User: What chemical problem does this site on an archaeal cobalamin-binding protein pose for a binder?

Expert: Its helices present methionines and other nonpolar side chains alongside charged and polar ones. A binder, here a 64-residue minibinder, has to cover the greasy surface while accommodating groups that would otherwise face water. Every structure and change in binding discussed here is computed, and none is measured.

User: These are the sequences.

Target: MSTEEILAGLAKAVIDGDTDKAVQLANKVLEARLDPYKAMMDGCGAGMKVVGEKYQNGEMFIPEILLSAEAMYAVMDILGPHIRVEDIPYTGKVVAGVIEGDIHDIGKNLLVMLLKASGFEVVDLGRDVAVKDFVQKAKDEKAEIIAMSTLMTTTAPGMKRVIDILQEEGIRDKVKTIIGGAAVSKEFAKTIGADAYGEEVADGIKIIKDLMMAIKRGR

Starting binder: MNEQLKSLIERLRNPDVGEWEGMFLFIDIASILYNDPDLSEEERRQADEAMKGFFERYREEKRR

A model of the two together, with the target as the first chain:
Amino acid sequence: MSTEEILAGLAKAVIDGDTDKAVQLANKVLEARLDPYKAMMDGCGAGMKVVGEKYQNGEMFIPEILLSAEAMYAVMDILGPHIRVEDIPYTGKVVAGVIEGDIHDIGKNLLVMLLKASGFEVVDLGRDVAVKDFVQKAKDEKAEIIAMSTLMTTTAPGMKRVIDILQEEGIRDKVKTIIGGAAVSKEFAKTIGADAYGEEVADGIKIIKDLMMAIKRGR
Amino acid sequence: MNEQLKSLIERLRNPDVGEWEGMFLFIDIASILYNDPDLSEEERRQADEAMKGFFERYREEKRR
Repeated sequence: MSTEEILAGLAKAVIDGDTDKAVQLANKVLEARLDPYKAMMDGCGAGMKVVGEKYQNGEMFIPEILLSAEAMYAVMDILGPHIRVEDIPYTGKVVAGVIEGDIHDIGKNLLVMLLKASGFEVVDLGRDVAVKDFVQKAKDEKAEIIAMSTLMTTTAPGMKRVIDILQEEGIRDKVKTIIGGAAVSKEFAKTIGADAYGEEVADGIKIIKDLMMAIKRGR
Repeated sequence: MNEQLKSLIERLRNPDVGEWEGMFLFIDIASILYNDPDLSEEERRQADEAMKGFFERYREEKRR
């Protein structure tokens, strides 16, 4: 298949919410050694633009948009590890999750997607993640960074508990922490001793890259 | 009001939001609309307007 046929097929599969077809075409991108970033932008991205236009015109509705998103996410899972957006001297492993008691995972999911697209290995713990599981999973996976999210002020103190456990177990200096979400702030991050605060997801990507570079320099 | 939804809407309305990030915000708002039965009519209206407005701005910029 030509590059144009593969890209048009990806866009159509996303518009149709056809995850199986989207996955088949994503594998063809890799087999043909096509640029996976271009396939995401000009294939899946082009498809989602059409989805957005159809939603605006009343031609698609929320359930159909989510099927299209599912198809795109499946392609990202296949192509993401192969994308090189920047020349990074060192990438690493990030454990990401939404803190215990909170089920709002949309910002975390976007962060996970963009990190994978940037070449990071991401262990996505999901939502309502037990405080000790952040630490245990970071140890098991030898992750360099723990990323924690919450949208609720009542659950935000759990982020301090993660940091306290890292300290208690004597590994605080081996694992960097970043916090985010609408319920936290730069001041809160400073108060609990987090290494960084991400106001928005795009900031989080840049900050995680900077943290990873700092880890490299300290080795 | 749903604070997560409010944050996503504010970010999507930012005229400097990138195409890729805007697309993910669009999807995330759609997911909240689908999964949260307790959203008010005002919250749903604000989300709908932000989602449609993102693509309208994008289409208008391409015409220039």

Each mutant is made from the best design so far, the reference, and compared with it. How does E3R/Y58L fare?

Expert: It is predicted to improve binding and becomes the reference. Binder position 3, in helix 1, has no steady contact before or after. In helix 3, L58 gives up the tyrosine's hydrogen bond and packing with target K49. Binder W20 and M23 gain packing, so helix 2 may settle better, but neither mutation can be credited alone.

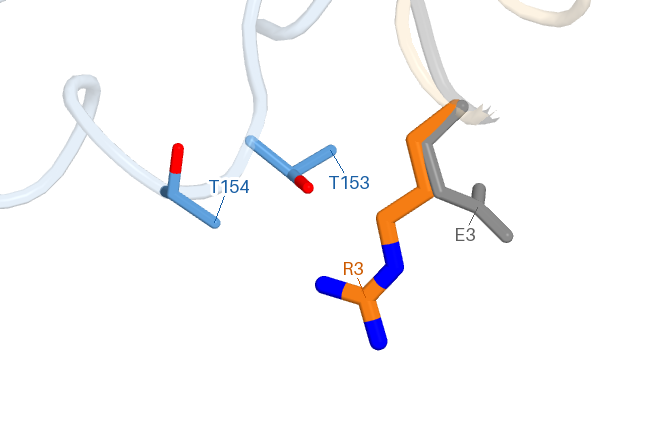
E3R near target T153 and T154, with the old binder overlaid on the new pose; old side chains are gray, new ones orange and target residues blue. Throughout, dashed lines are the polar contacts of just the one model drawn; the text follows the consensus of the predictions, so the two can differ.

User: What about V17I/E19A?

Expert: This mutant is inferior by the score, so the reference stands. Binder loop position 17 makes no lasting contact either way. Alanine at 19, in helix 2, removes the salt bridge and packing with target K49, the likelier cost.

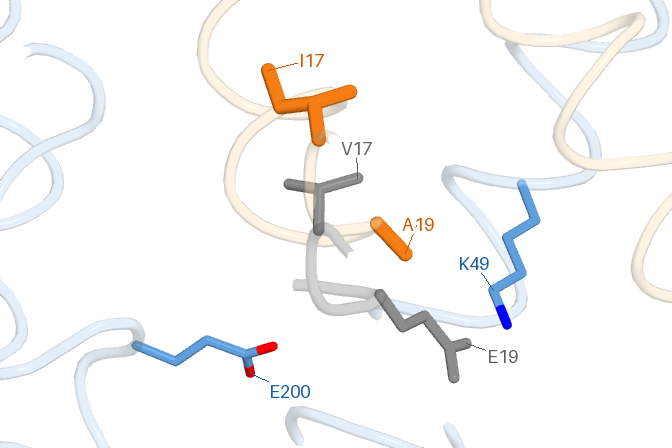
V17I/E19A with target K49 and E200.

User: And L33A/Y34M?

Expert: The pair is computed to be unfavorable and is dropped. Binder position 33 only grazes target I62 with either side chain, while M34 covers target I62, P63 and L66 as the tyrosine does. The contacts don't explain the loss, though a rigid ring may suit this nonpolar patch better than a flexible chain.

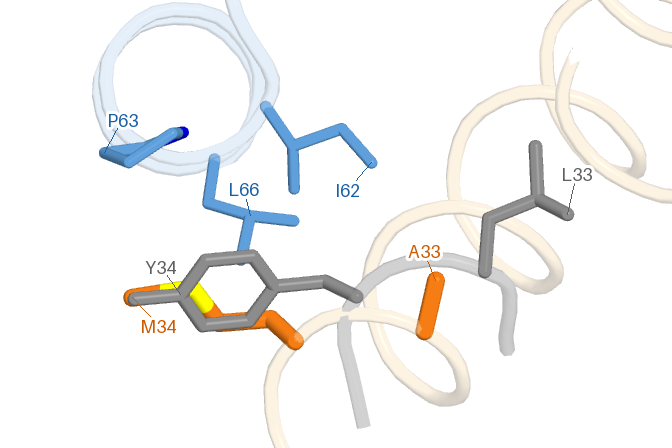
L33A/Y34M with target I62, P63 and L66.

User: How does M23Y/K62E compare?

Expert: It is superior by the score, and both mutations carry forward. In helix 2, Y23 keeps the methionine's packing on target M48 and K49 and adds a hydrogen bond to the backbone of target G45. In helix 3, E62 replaces a like-charge encounter with target K49 by a salt bridge. Either could help, since glycine leaves its backbone accessible and lysine welcomes an acid.

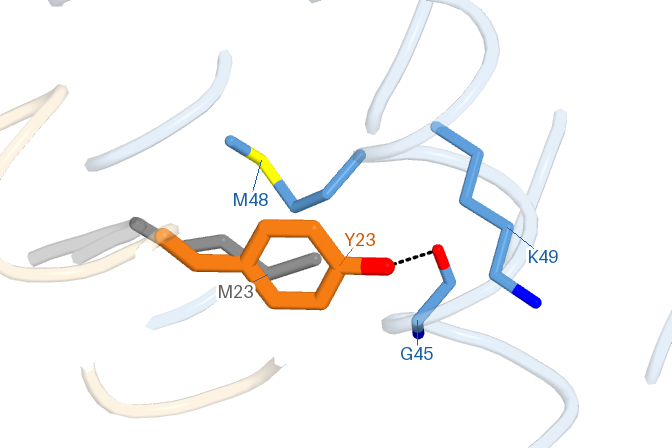
M23Y with target G45, M48 and K49.

User: What does F26N/E62S do?

Expert: It is predicted to impair binding severely and is discarded. Binder F26, in helix 2, lies against target M48, V51, Y55 and I65, whereas the small, polar asparagine holds no contact. Serine at 62 also forfeits the salt bridge to target K49. Uncovering that nonpolar patch probably costs a lot, but the two effects are entangled.

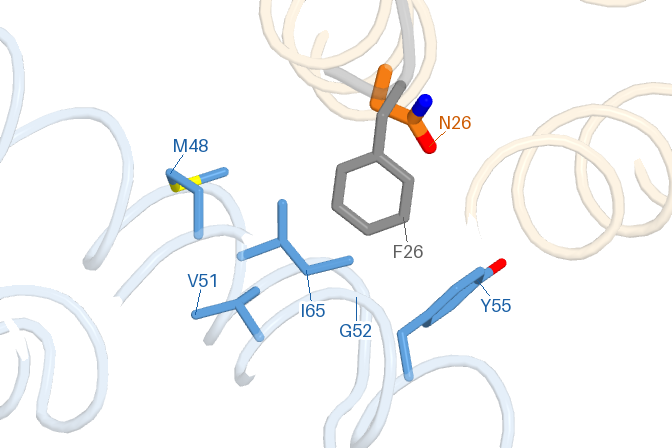
F26N with target M48, V51, G52, Y55 and I65.

User: And F24M/E62K?

Expert: By the score it is inferior, and the reference stays. Binder F24 spans target M72, Y73, M76, I106 and L110, of which methionine retains only M76. Lysine at 62 again faces the positive charge of target K49. Lost coverage and repulsion may both contribute.

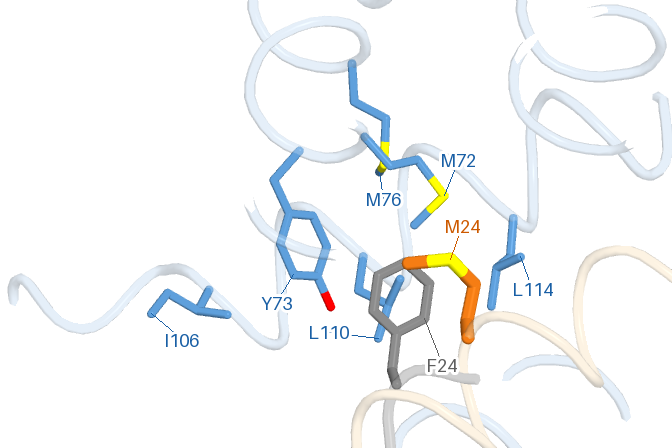
F24M with target M72, Y73, M76, I106, L110 and L114.

User: What happens with I27L/E56M?

Expert: Predicted binding is impaired, so neither is kept. In helix 2, L27 still meets target M48 and A69 but trades Y73 for M72, and binder W20 and F24 lose some packing. Binder position 56 merely brushes target Q56 in both designs. Isoleucine's branching may fit here better than leucine's.

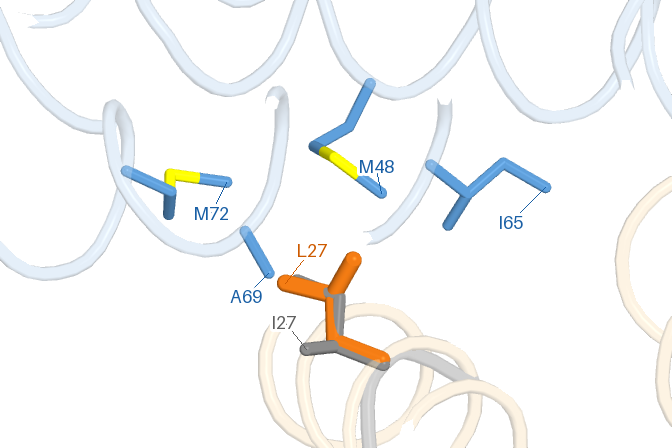
I27L with target M48, I65, A69 and M72, the old binder overlaid on the new pose.

User: How about W20F/K52A?

Expert: This mutant is computed to be unfavorable and is set aside. Binder W20, early in helix 2, covers target M40, M41, C44, G45 and M72, while the smaller phenylalanine reaches M40, M41 and M76. In helix 3, A52 loses the lysine's packing on target Y55 and Q56, plus a backbone hydrogen bond to Q56. The pose also shifts, so the cost is hard to assign.

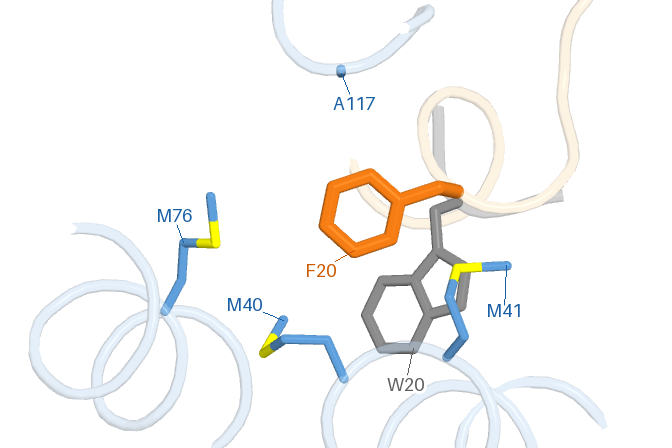
W20F with target M40, M41, M76 and A117, the old binder overlaid on the new pose.

User: And S7L/F55M?

Expert: It is inferior by the score, leaving the reference in place. Binder position 7, in helix 1, is at most a glancing contact either way. In helix 3, binder F55 rests on target G52, and methionine extends to E53 and Q56 as well. However, binder F26 leaves target M48 and V51, and binder E19 loses its salt bridge, which may outweigh the additions.

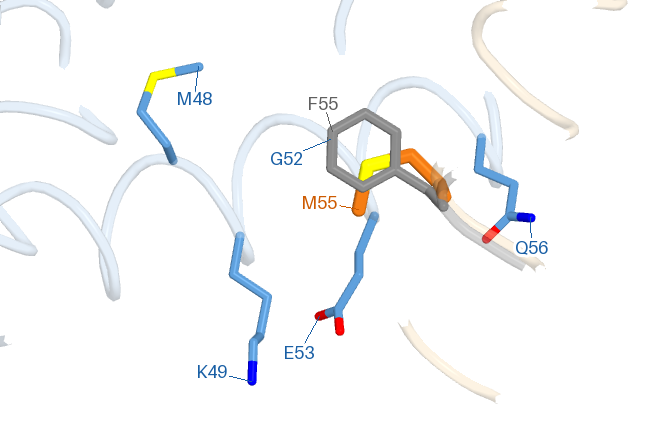
F55M with target M48, K49, G52, E53 and Q56.

User: What about Q4E/F55Y?

Expert: The pair is predicted to impair binding and is not adopted. Binder position 4 stays marginal, near target H104. The new tyrosine hydrogen-bonds to the backbone of target M48 and packs on K49, G52 and Q56. Yet binder F26 again loses target M48 and V51, and binder R59 its hydrogen bond to target Q56. Accommodating the hydroxyl may disturb the neighbors.

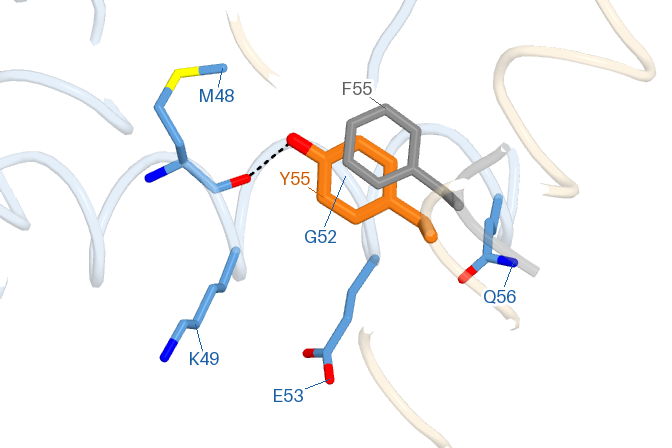
F55Y with target M48, K49, G52, E53 and Q56.

User: How does E56D/R59N fare?

Expert: It is about level by the score, so the reference is retained. Binder D56 gains a hydrogen bond to target Q56, while N59 loses the one arginine makes there. These helix 3 changes may simply cancel.

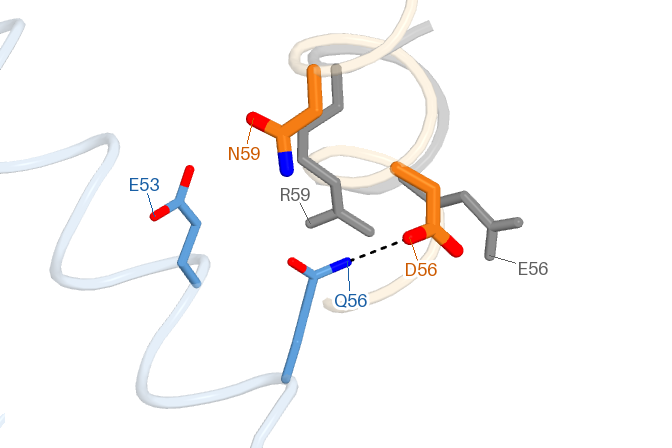
E56D/R59N with target E53 and Q56.

User: And E19D/F24Y?

Expert: Together they are computed to be unfavorable, and both are dropped. The shorter D19 loses the salt bridge to target K49. Binder Y24 keeps the ring's other contacts but loses target Y73, and its hydroxyl may be poorly suited to these largely nonpolar surroundings.

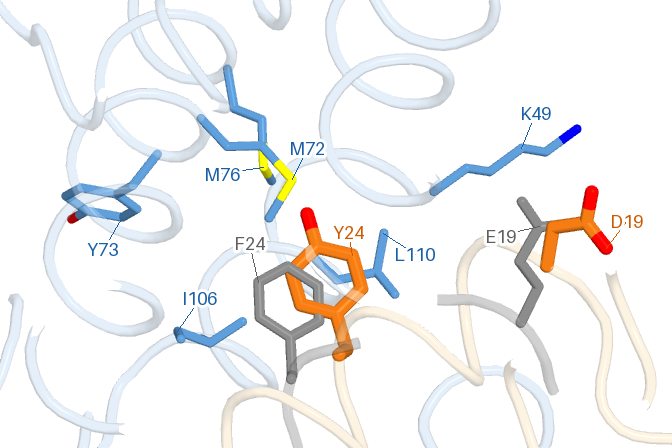
E19D/F24Y with target K49, M72, Y73, M76, I106 and L110.

User: What does V17L/A30E do?

Expert: It is far inferior by the score and is discarded. No reliable pose emerges, so its contacts are unknown. In the reference, binder V17 has no steady partner, and A30, in helix 2, sits against target I62. A larger, charged side chain there plausibly disrupts the fit.

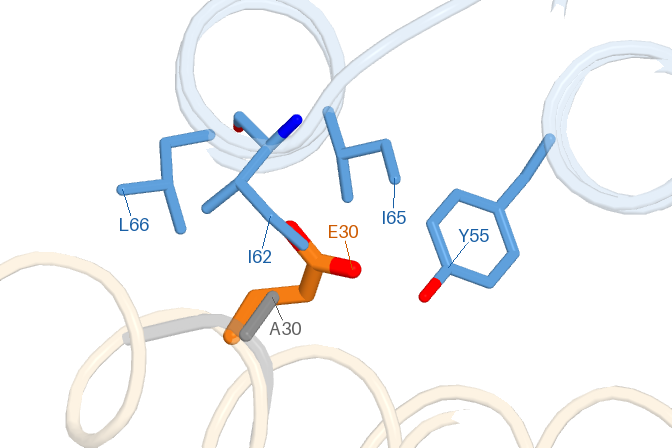
A30E with target Y55, I62, I65 and L66, the mutant overlaid on the earlier pose.

User: How about E21N/E56Q?

Expert: This mutant is computed to be favorable and becomes the reference. Binder E21, in helix 2, only skirts a target region that includes the acidic E199 and E200. N21 instead hydrogen-bonds to the side chain and backbone of target T91, in a loop. Binder position 56 remains peripheral. A neutral amide that both donates and accepts hydrogen bonds may explain the gain, though it isn't tested alone.

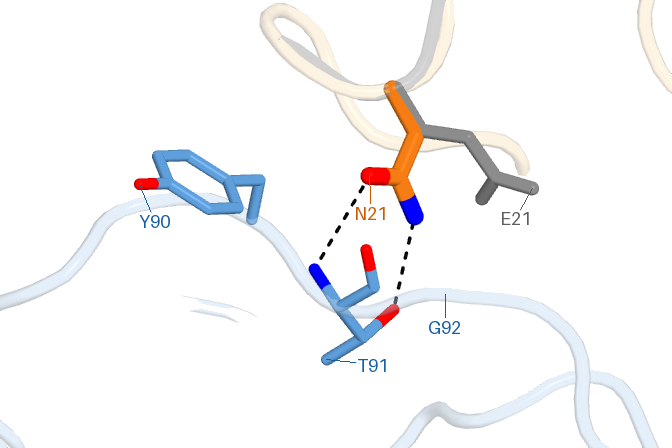
E21N with target Y90, T91 and G92, the old binder overlaid on the new pose.

User: And E10D/S31A?

Expert: Predicted binding is essentially unchanged, and the reference stands. Binder position 10 has no steady contact as either acid, and position 31 only grazes target L66 with or without its hydroxyl.

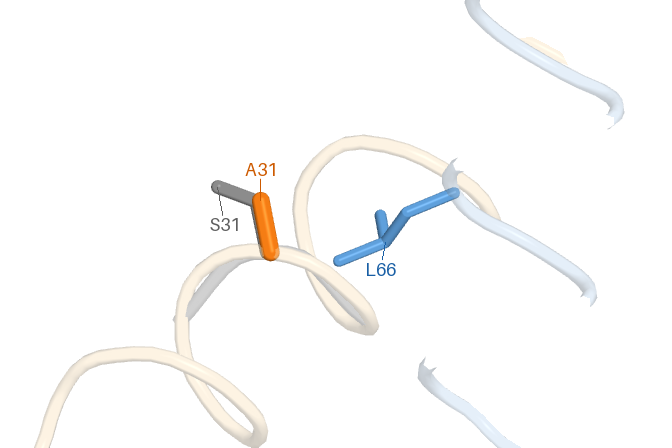
S31A with target L66.

User: What happens with L8Q/F55Q?

Expert: It is computed to be strongly unfavorable and is not kept. In helix 1, Q8 loses the leucine's packing on target K142. Glutamine at binder position 55 keeps target G52 and Q56 and adds E53, but binder W20 loses target M40, and binder F26 loses target M48 and V51. All three replacements of F55 share that F26 loss, suggesting that the phenyl ring helps position its neighbor.

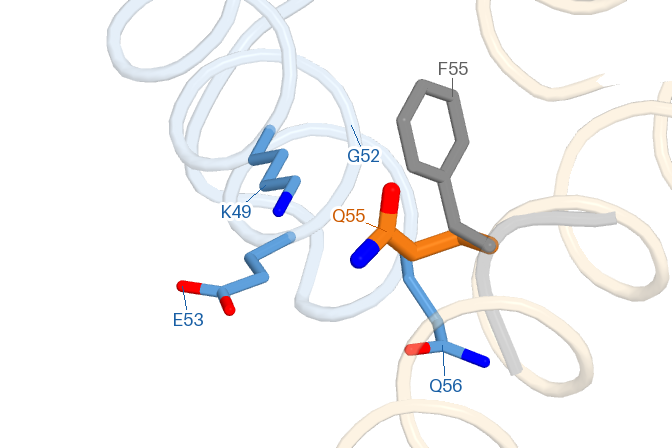
F55Q with target K49, G52, E53 and Q56, the old binder overlaid on the new pose.

User: And R3E/D48E?

Expert: The score is about the same, so the reference holds. Binder R3 now forms a salt bridge with target D140, which glutamate loses. Binder E48, in helix 3, loses the aspartate's hydrogen bond to target Y55. Neither bond appears essential, which also cautions against crediting R3 for the first gain.

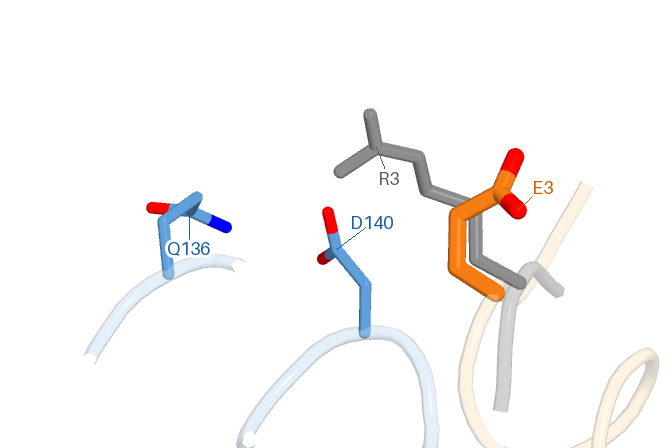
R3E with target Q136 and D140.

User: Which design is best overall?

Expert: The one carrying E3R/E21N/M23Y/E56Q/Y58L/K62E. It is far superior to the start by the score, and its interface is confidently predicted.

Final binder: MNRQLKSLIERLRNPDVGEWNGYFLFIDIASILYNDPDLSEEERRQADEAMKGFFQRLREEERR

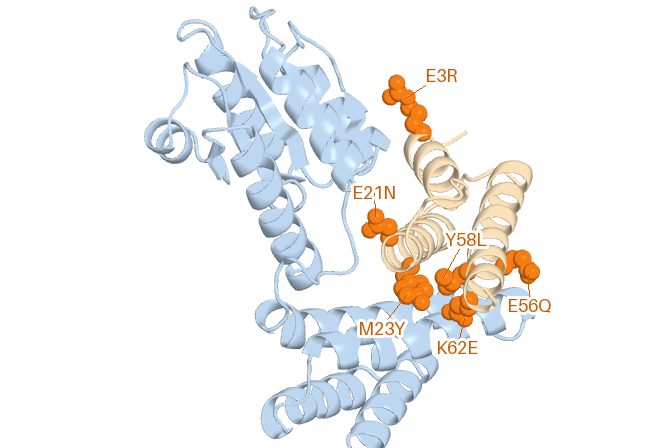
The whole final complex, with the target pale blue, the binder pale orange and side chains that differ from the start as orange spheres.

User: What does this target want from a binder?

Expert: The predictions favor a broad nonpolar face on binder helix 2, with the caveat that every mutation is tested in a pair. W20 covers target M40, M41 and M72, F24 covers M72, Y73 and M76, and F26 covers M48, V51, Y55 and I65. Binder I27 supplies a branched side chain against target A69 and Y73, while a small A30 and an aromatic Y34 meet target I62. In helix 3, phenylalanine is favored at 55, over target G52.

Around that core, the predictions favor glutamates at binder positions 19 and 62 for target K49, tyrosine at 23 for the backbone of target G45, and asparagine at 21 for target T91. They argue against shrinking the core aromatics or making them more polar, putting a bulky acid at 30, or facing target K49 with another positive charge.